Antibody design against a Clostridiaceae HEAT repeat protein

The target is a HEAT repeat domain-containing protein from a Clostridiaceae bacterium: MFAVTVQKVEKWAQKKKINKLISKGLSSDNKEVRIAAISALGKCGDESAMHQLIGLLRDPDADIRCAVVEALGTMANPRSLEFVKQAMNNESDEKVREKAKWAVNQIREKIAKIEKE

The starting antibody Fv has heavy (H:) and light (L:) chains, each numbered sequentially: VH: EVQLQESGPSLVKPSQTLSLTCSVTGDFVTSQAWSWIRKFPGNKLEYMGYIRRSGGTYYHPSLKSRISITRDTSKNQHYLQLSSVTTEDTATYYCANRGLDYWGEGTLVTVSA VL: DIVLTQSPATLSVTPGDSVSLSCRASQSIYDFLHWYQQKSHESPRLLIKYADERLSGIPSRFSGSGSGTDFTLSINSVETEDFGMYFCQQREGDPQTFGGGTKLEIK

This is the structural model for those sequences.
Amino acid sequence: MFAVTVQKVEKWAQKKKINKLISKGLSSDNKEVRIAAISALGKCGDESAMHQLIGLLRDPDADIRCAVVEALGTMANPRSLEFVKQAMNNESDEKVREKAKWAVNQIREKIAKIEKE
Amino acid sequence: EVQLQESGPSLVKPSQTLSLTCSVTGDFVTSQAWSWIRKFPGNKLEYMGYIRRSGGTYYHPSLKSRISITRDTSKNQHYLQLSSVTTEDTATYYCANRGLDYWGEGTLVTVSA
Amino acid sequence: DIVLTQSPATLSVTPGDSVSLSCRASQSIYDFLHWYQQKSHESPRLLIKYADERLSGIPSRFSGSGSGTDFTLSINSVETEDFGMYFCQQREGDPQTFGGGTKLEIK
């Protein structure tokens, strides 16, 4: 009855309710809800969201790891680079490894842009 | 390919202002951030500061009261000014981009009476 | 300021030796650690950016590793052209700072 839904996560994302995305979305037992929360956090750019996502880079579920590297690549915070590189190098799942490679490149592009500003 | 060249005096007297020019070819001076670095006798490198693409600047705190980095878009150059120099400012001065993957050849500036 | 301590100050080797140069940061700089080579009468040359990313044109015998506070530049089978100064530099904190350098010299 009080299960978090993907629809509720999407409303929290729209209203930028970052604390609810973390406390209720990421902690959900429902995989689809967790992935929706991960995606929403990737778009927000908040430093606390980055730290939460980094903590999920070693999740046992490959679909979760894939969503996390994608979210970190979307966020492109330069401080996440070392962690995404480490995840890429240690990753056994080909889909996750390819997404991690994309994320590393997104972060590197962001760093290059900042260095030119 | 970006090329950078420093120019200016090689000898400056104490209390004067050191003024150096960096000429940029292969890119516009407004298209990225540009840095000044100096190397003291004894191989100590110091990052002096940079000018952003927006024109905003960053200066090393120990130099903040004496340093100015500016640019001139019409000449495609950026500049270093360091006021009130002492013999401790004797160094080889380099201009570079902010990423430090392009460096000028460097110019030795001696501060002496 | 973030202090970078390079060790050893001087490293004397014979061509063909493999060597490791150390750079230690006074606080975490993530992987924002860069390595430069400077030969006599030349400008510094960027070798490695972000701890382990070798620039195009840099020989594969150069490699970087580490993150956080402890970083290493490795040269596998030193060649005669490799002798000179090596500096590390951090860009995490302002002011950006350089290490004191390691001189790689022929034994």
């Amino acid at each position: 009855m009080f299960a978090v839904t993907v629809q509720k996560v999407e409303k929290w994302a729209q209203k930028k309710k970052i604390n609810k995305l973390i406390s209720k979305g990421l902690s959900s037992d429902n995989k689809e809800v967790r992935i929706a929360a991960i995606s929403a956090l990737g778009k927000c750019g908040d430093e606390s969201a980055m730290h939460q996502l980094i903590g999920l880079l070693r999740d046992p579920d490959a679909d979760i790891r894939c969503a996390v590297v994608e979210a970190l690549g979307t966020m492109a915070n330069p401080r996440s680079l070392e962690f995404v590189k480490q995840a890429m190098n240690n990753e056994s799942d080909e889909k996750v490894r390819e997404k991690a490679k994309w994320a590393v490149n997104q972060i590197r592009e962001k760093i290059a842009k900042i260095e030119k500003e | 390919e970006v090329q950078l060249q420093e120019s200016g005096p090689s000898l400056v007297k104490p209390s004067q202002t050191l003024s150096l020019t960096c000429s940029v070819t292969g890119d516009f001076v407004t298209s990225q951030a540009w840095s000044w670095i100096r190397k003291f006798p004894g191989n100590k490198l110091e990052y002096m500061g940079y000018i952003r693409r927006s024109g905003g600047t960053y200066y090393h705190p120990s130099l903040k009261s004496r340093i100015s980095i500016t640019r001139d878009t019409s000449k495609n150059q950026h500049y270093l000014q360091l006021s009130s120099v002492t013999t401790e400012d004797t160094a080889t001065y380099y201009c570079a981009n902010r990423g430090l993957d392009y460096w000028g050849e460097g110019t030795l500036v001696t501060v002496s009476a | 300021d973030i202090v970078l301590t390079q060790s050893p100050a001087t490293l004397s080797v014979t061509p063909g030796d493999s060597v490791s140069l150390s750079c230690r940061a006074s606080q975490s700089i993530y992987d924002f650690l860069h390595w430069y080579q400077q030969k006599s009468h030349e400008s510094p040359r960027l070798l490695i950016k972000y701890a382990d990313e070798r620039l195009s044109g840099i020989p594969s015998r150069f490699s970087g590793s580490g993150s956080g506070t402890d970083f290493t530049l490795s040269i596998n089978s030193v060649e005669t052209e490799d002798f000179g100064m090596y500096f590390c530099q951090q860009r995490e904190g302002d002011p950006q700072t350089f290490g004191g350098g390691t001189k790689l010299e022929i034994k």

All structures and binding effects here are computed predictions, not laboratory measurements.

In the starting design, H:Ala33 makes a backbone hydrogen bond with target Lys116, and H:Arg52 rests on target Glu117. L:Asp31 lies against target Leu81 and Glu82 and forms a salt bridge with Lys85. Is the H:A33E/H:R52L/L:D31S variant predicted to bind worse? Yes, far worse. No reliable pose emerges, and the blame cannot be divided among the three changes.

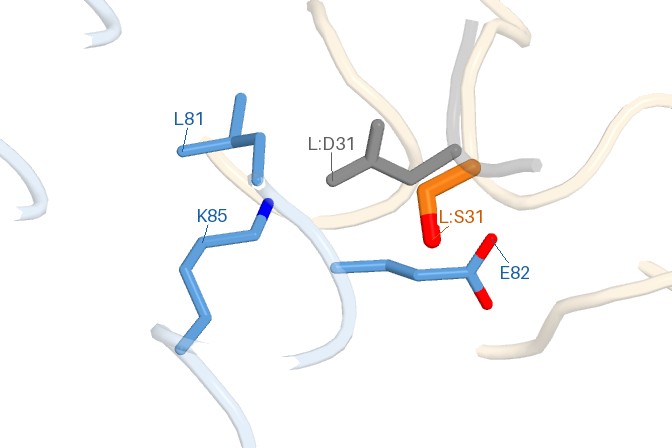
L:D31S is overlaid on the earlier pose near target Leu81, Glu82 and Lys85, with the old side chain gray, the new one orange and target residues blue. Only one of the repeated predictions is pictured each time, with dashes for its possible hydrogen bonds; the discussion ignores those that don't recur across predictions.

H:Ser31 and H:Ser54 only graze target Lys116 and Glu117, respectively, while L:Asp52 in CDR-L2 pairs with target Lys85. Does H:S31V/H:S54G/L:D52E loosen the modelled hold? Yes, greatly. The complex is too uncertain to read, so this variant alone cannot identify the costly change.

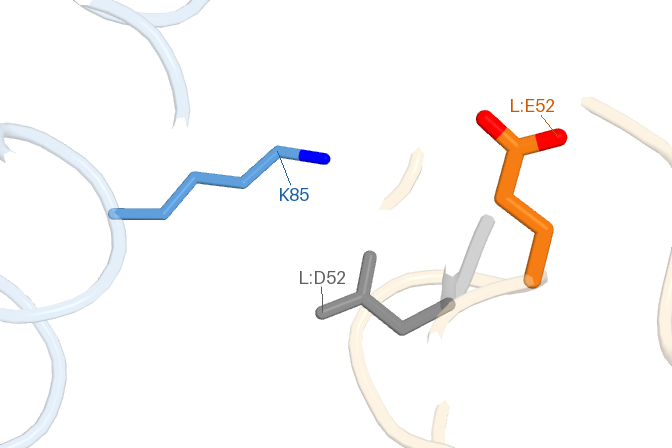
L:D52E is shown with target Lys85.

L:Tyr30 in CDR-L1 packs against target Arg79 and Glu82. Does L:Y30R retain less predicted affinity than the current lead, still the starting design? Yes, far less. Its contacts are unresolved, but replacing an aromatic ring with a positive charge beside target Arg79 plausibly trades packing for repulsion.

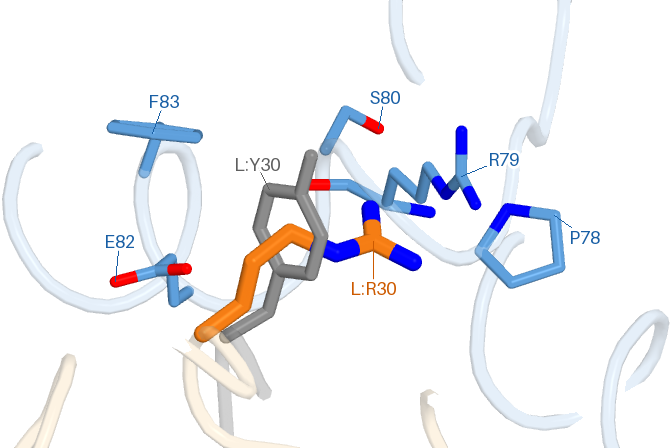
L:Y30R is overlaid on the earlier pose near target Pro78, Arg79, Ser80, Glu82 and Phe83.

Next door, L:Asp31 touches target Leu81 and Glu82 and pairs with Lys85. Is L:D31T expected to strengthen binding? No, it probably weakens it. There is no dependable pose. Threonine gives up the charge and branches close to the backbone, where it may fit poorly against the target helix.

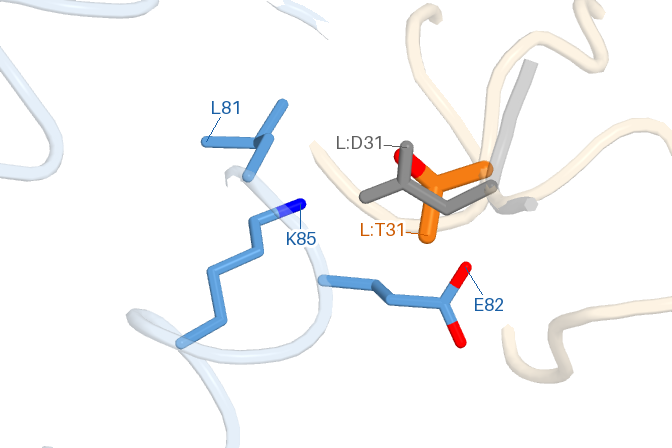
L:D31T is shown with target Leu81, Glu82 and Lys85.

L:Tyr50 in CDR-L2 packs on target Leu81 and Ile111 and hydrogen-bonds to Glu115 and, through its backbone, Lys85. L:Tyr30 covers target Arg79 and Glu82, and L:Asp52 pairs with Lys85. Is L:Y30R/L:Y50F/L:D52G predicted to bind worse? Yes, much worse. Its placement is unclear. Since L:Y30R is harmful alone, this says little about losing the hydroxyl of L:Tyr50 or the charge of L:Asp52.

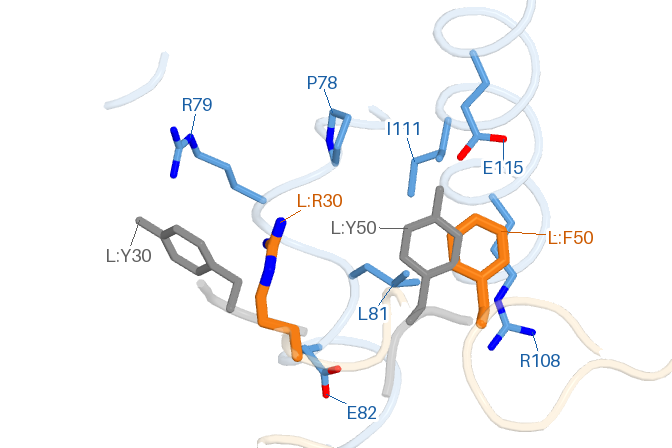
L:Y50F and L:Y30R are shown with target Pro78, Arg79, Leu81, Glu82, Arg108, Ile111 and Glu115.

The ring of L:Tyr50 sits on the hydrophobic target residues Leu81 and Ile111. Does L:Y50K reduce the computed grip? Yes, sharply. No convincing complex forms in the model. A flexible, charged lysine is probably a poor cover for this nonpolar patch, and target Lys85 may repel it.

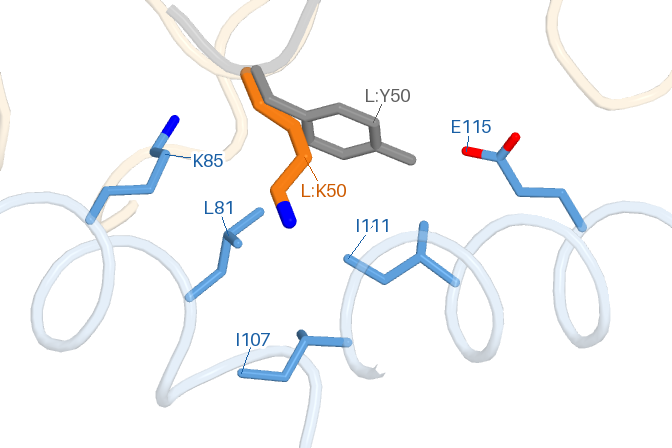
L:Y50K is overlaid on the earlier pose near target Leu81, Lys85, Ile107, Ile111 and Glu115.

H:Gly99 brushes target Glu115, L:Tyr30 lies on target Arg79 and Glu82, and L:Glu92 in CDR-L3 forms a salt bridge with that arginine. Does H:G99A/L:Y30S/L:E92F keep less predicted affinity than the current lead? Yes, far less. The pose is uncertain. Removing both a ring and an acid from around target Arg79 is a plausible cause, though no change is isolated.

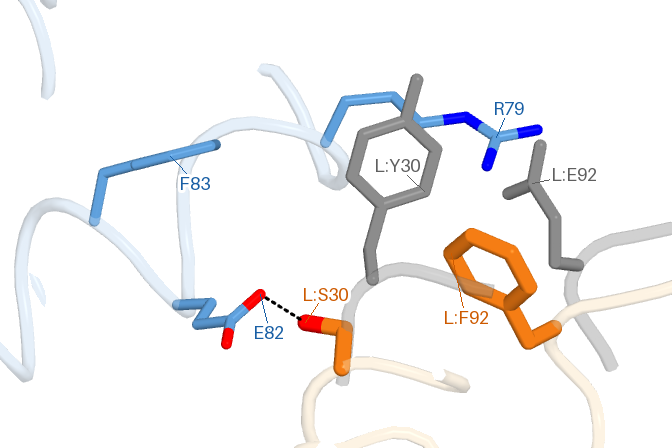
L:Y30S and L:E92F are shown with target Arg79, Glu82 and Phe83.

H:Arg53 in CDR-H2 packs on target Lys116 and Glu117 and shares a backbone hydrogen bond with the latter. Is H:R53G likely to strengthen modelled binding? No, it probably weakens it. The contacts cannot be established, but glycine has no side chain to pack with and may loosen the loop that meets the target's C-terminus.

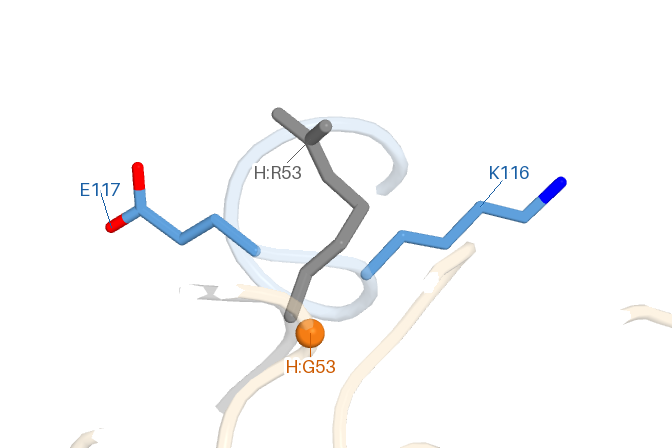
H:R53G is overlaid on the earlier pose near target Lys116 and Glu117.

L:Ile29 in CDR-L1 has no lasting contact with the target. Is the L:I29V variant predicted to bind worse? No, about equally, and it is not kept. Valine also stays clear of the target, which may explain the tolerance. L:Asp31 now sits near the like-charged target Glu82, at no evident net cost.

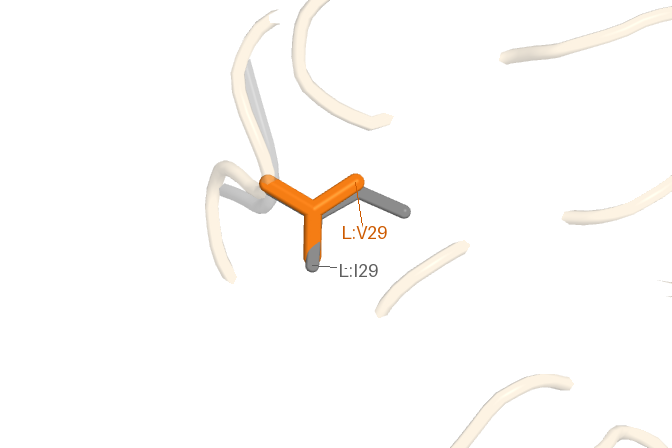
L:I29V is shown with no target residue close enough to draw.

L:Asp52 forms a salt bridge with target Lys85. Does L:D52E, on its own, reduce the predicted hold? Yes, severely. The model settles on no trustworthy pose. Because the charge is preserved, the extra methylene probably misplaces the carboxylate or crowds the site. This change could account for the earlier loss with H:S31V/H:S54G/L:D52E.

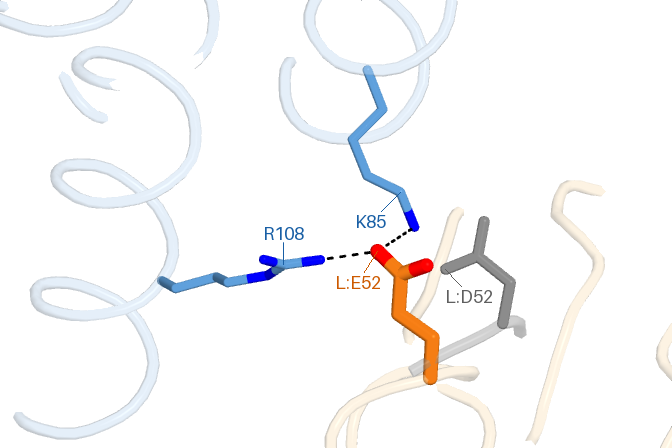
L:D52E is shown with target Lys85 and Arg108.

H:Asp101 in CDR-H3 makes no steady target contact, while L:Asp31 and L:Glu92 pair with target Lys85 and Arg79, respectively. Does H:D101N/L:D31G/L:E92F retain less computed affinity than the current lead? Yes, it retains less. Three acids disappear together and the binding arrangement is unresolved, so none can be singled out.

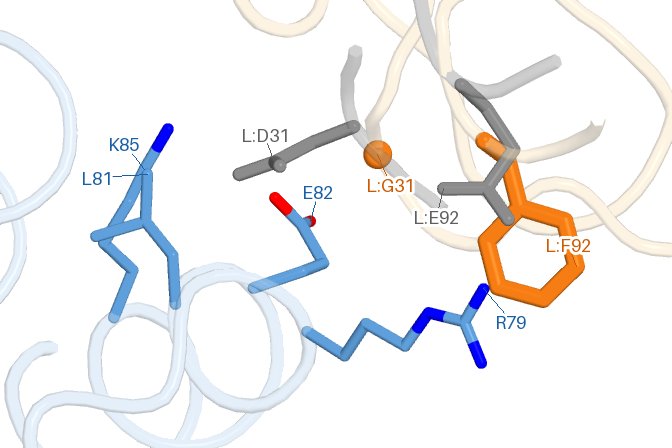
L:D31G and L:E92F are shown with target Arg79, Leu81, Glu82 and Lys85.

The contact made by L:Glu92 is its salt bridge to target Arg79. Is L:E92Q expected to strengthen binding? No, it probably weakens it a great deal. No clear pose is found. Glutamine is nearly the same size but neutral, which suggests that the negative charge matters here.

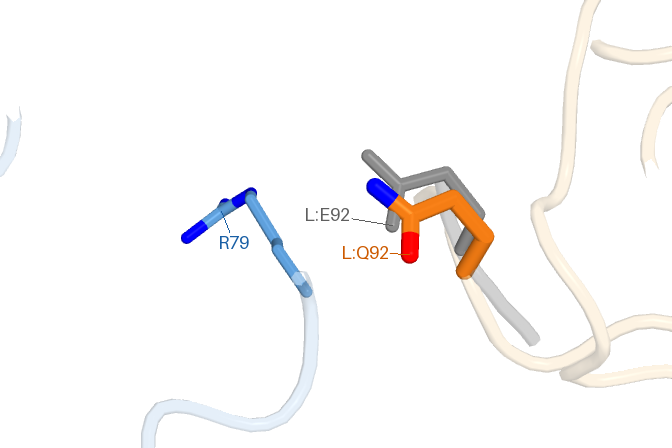
L:E92Q is shown with target Arg79.

H:Asp101 stays out of regular contact with the target. Is the H:D101S variant predicted to bind worse? No, better, and it becomes the current lead. Serine makes no steady contact either, but L:Asp52 gains a salt bridge with target Arg108, and the framework residue L:Ser67 packs on target Glu82. The effect appears indirect, perhaps through the shape or charge of CDR-H3.

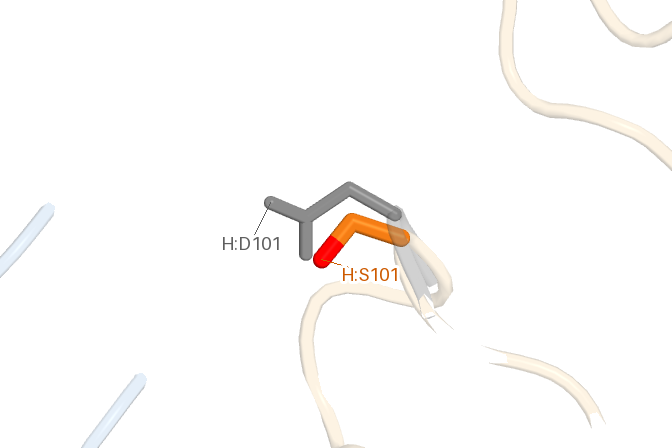
H:D101S is shown with no target residue near enough to draw.

H:Ala33 in CDR-H1 has its backbone bond to target Lys116, L:Asp31 contacts target Leu81, Glu82 and Lys85, and L:Glu92 pairs with target Arg79. Does adding H:A33P/L:D31G/L:E92D reduce the modelled hold? No, the hold becomes firmer, and all three changes join the current lead.

H:Pro33 exchanges the hydrogen bond for packing on target Glu115, Lys116 and Glu117. L:Gly31 bonds to target Glu82 through its backbone, and L:Asp92 keeps the Arg79 salt bridge. Elsewhere, L:Tyr30 leaves target Glu82, L:Tyr50 loses its backbone bond to Lys85, and L:Asp52 parts from Arg108. No single change can take the credit, but an acid at L:31 is evidently dispensable in this setting.

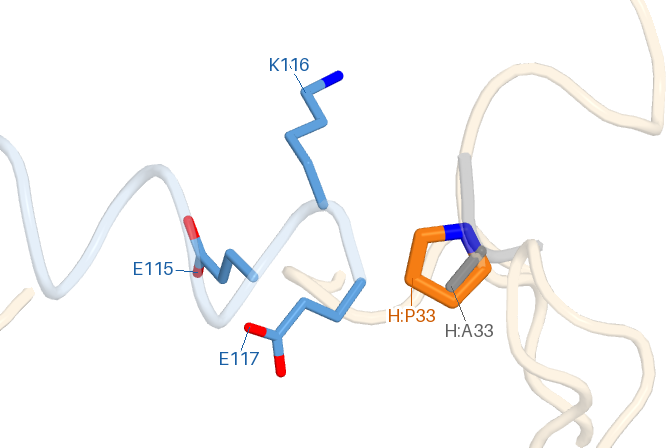
H:A33P is shown with target Glu115, Lys116 and Glu117.

In the current lead, H:Arg98 hydrogen-bonds to the backbone of target Ile114. L:Tyr30 packs on target His51, Arg79 and Phe83, and L:Phe32 on Pro78 and Arg79. Does H:R98N/L:Y30W/L:F32H retain less predicted affinity? No, about the same, and it is not carried forward.

H:Asn98 bonds to the backbone of target Glu115 instead. L:Trp30 keeps the packing and reaches target Met50, while L:His32 keeps its neighbors and adds a bond to the backbone of target Pro78. Preserved ring packing may explain the tie, although gains and losses could also cancel.

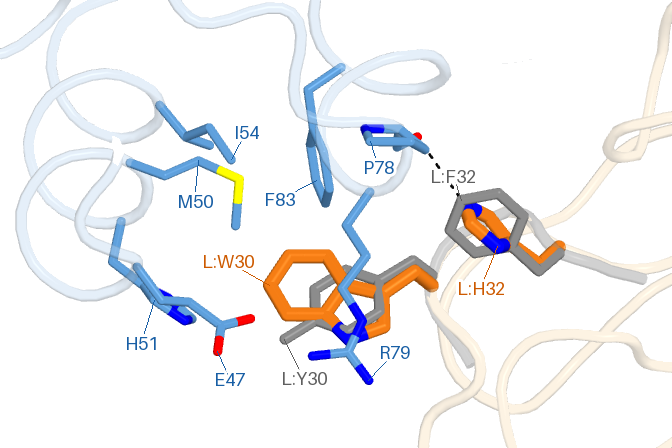
L:Y30W and L:F32H are shown with target Glu47, Met50, His51, Ile54, Pro78, Arg79 and Phe83.

L:Phe32 in CDR-L1 rests on target Pro78 and Arg79. Is L:F32L likely to strengthen predicted binding? Yes, greatly, and the variant becomes the current lead. Leucine touches the same two residues, while L:Gly31 loses its bond to target Glu82 and L:Asp52 comes close to that like charge. These contacts do not explain the gain; a smaller, nonplanar side chain may simply fit better.

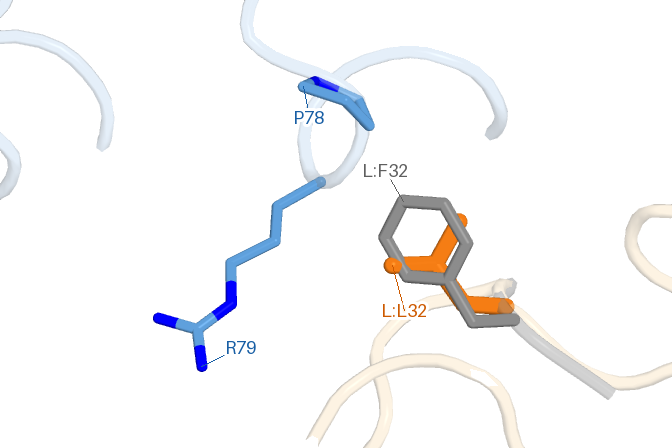
L:F32L is shown with target Pro78 and Arg79.

L:Asp92 holds the salt bridge to target Arg79. Is the L:D92G variant predicted to bind worse? Yes, worse, so aspartate stays. Glycine offers target Arg79 a backbone hydrogen bond instead. L:Gly31 and L:Gly68 gain backbone bonds to target Glu82 and L:Glu53 packs on Arg108, but L:Tyr30 loses target His51 and Phe83. As with L:E92Q, the missing charge is the likely cost, here perhaps compounded by lost packing.

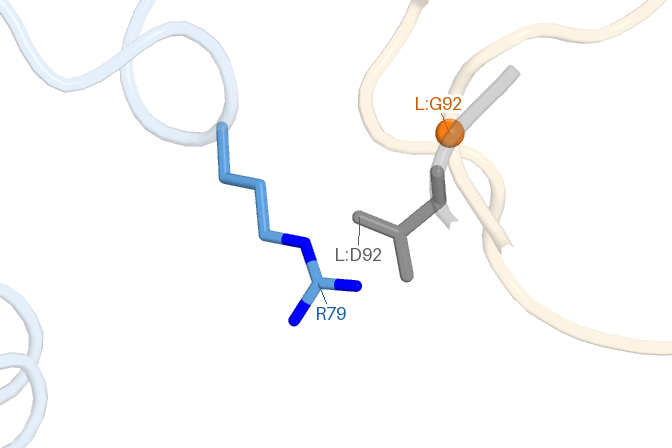
L:D92G is shown with target Arg79.

The best design overall carries H:A33P/H:D101S/L:D31G/L:F32L/L:E92D and is predicted to bind far better than the start, with a confidently modelled interface: VH: EVQLQESGPSLVKPSQTLSLTCSVTGDFVTSQPWSWIRKFPGNKLEYMGYIRRSGGTYYHPSLKSRISITRDTSKNQHYLQLSSVTTEDTATYYCANRGLSYWGEGTLVTVSA VL: DIVLTQSPATLSVTPGDSVSLSCRASQSIYGLLHWYQQKSHESPRLLIKYADERLSGIPSRFSGSGSGTDFTLSINSVETEDFGMYFCQQRDGDPQTFGGGTKLEIK

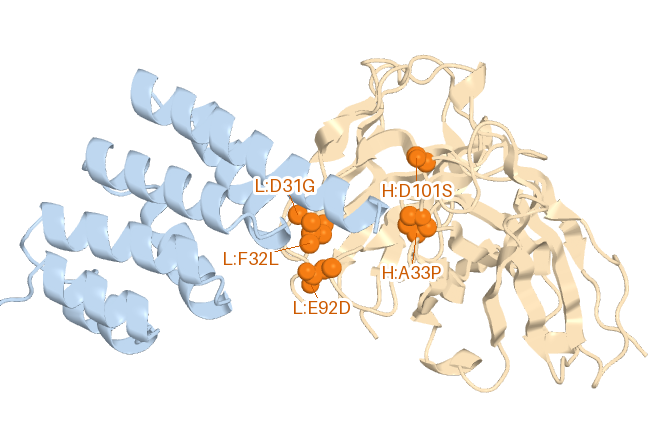
The final complex shows the target in pale blue, the binder in pale orange and the side chains that differ from the start as orange spheres.

For this target, the predictions favor a light chain that surrounds target Arg79 with an acid at L:92, an aromatic ring at L:30 and leucine at L:32. They favor tyrosine at L:50 over target Leu81 and Ile111, and the short aspartate at L:52 against target Lys85. L:Glu53 also pairs with target Lys85 and Arg108, and L:Arg91 with target Glu115, though neither is varied here.

On the heavy chain, the predictions favor keeping H:Arg53 against target Lys116 and Glu117, and serine over aspartate at H:101, away from the contact surface. Proline at H:33 and glycine at L:31 are supported only as part of a combination. The predictions argue against arginine at L:30, lysine at L:50, threonine at L:31, glutamate at L:52, glycine at H:53 and an uncharged residue at L:92.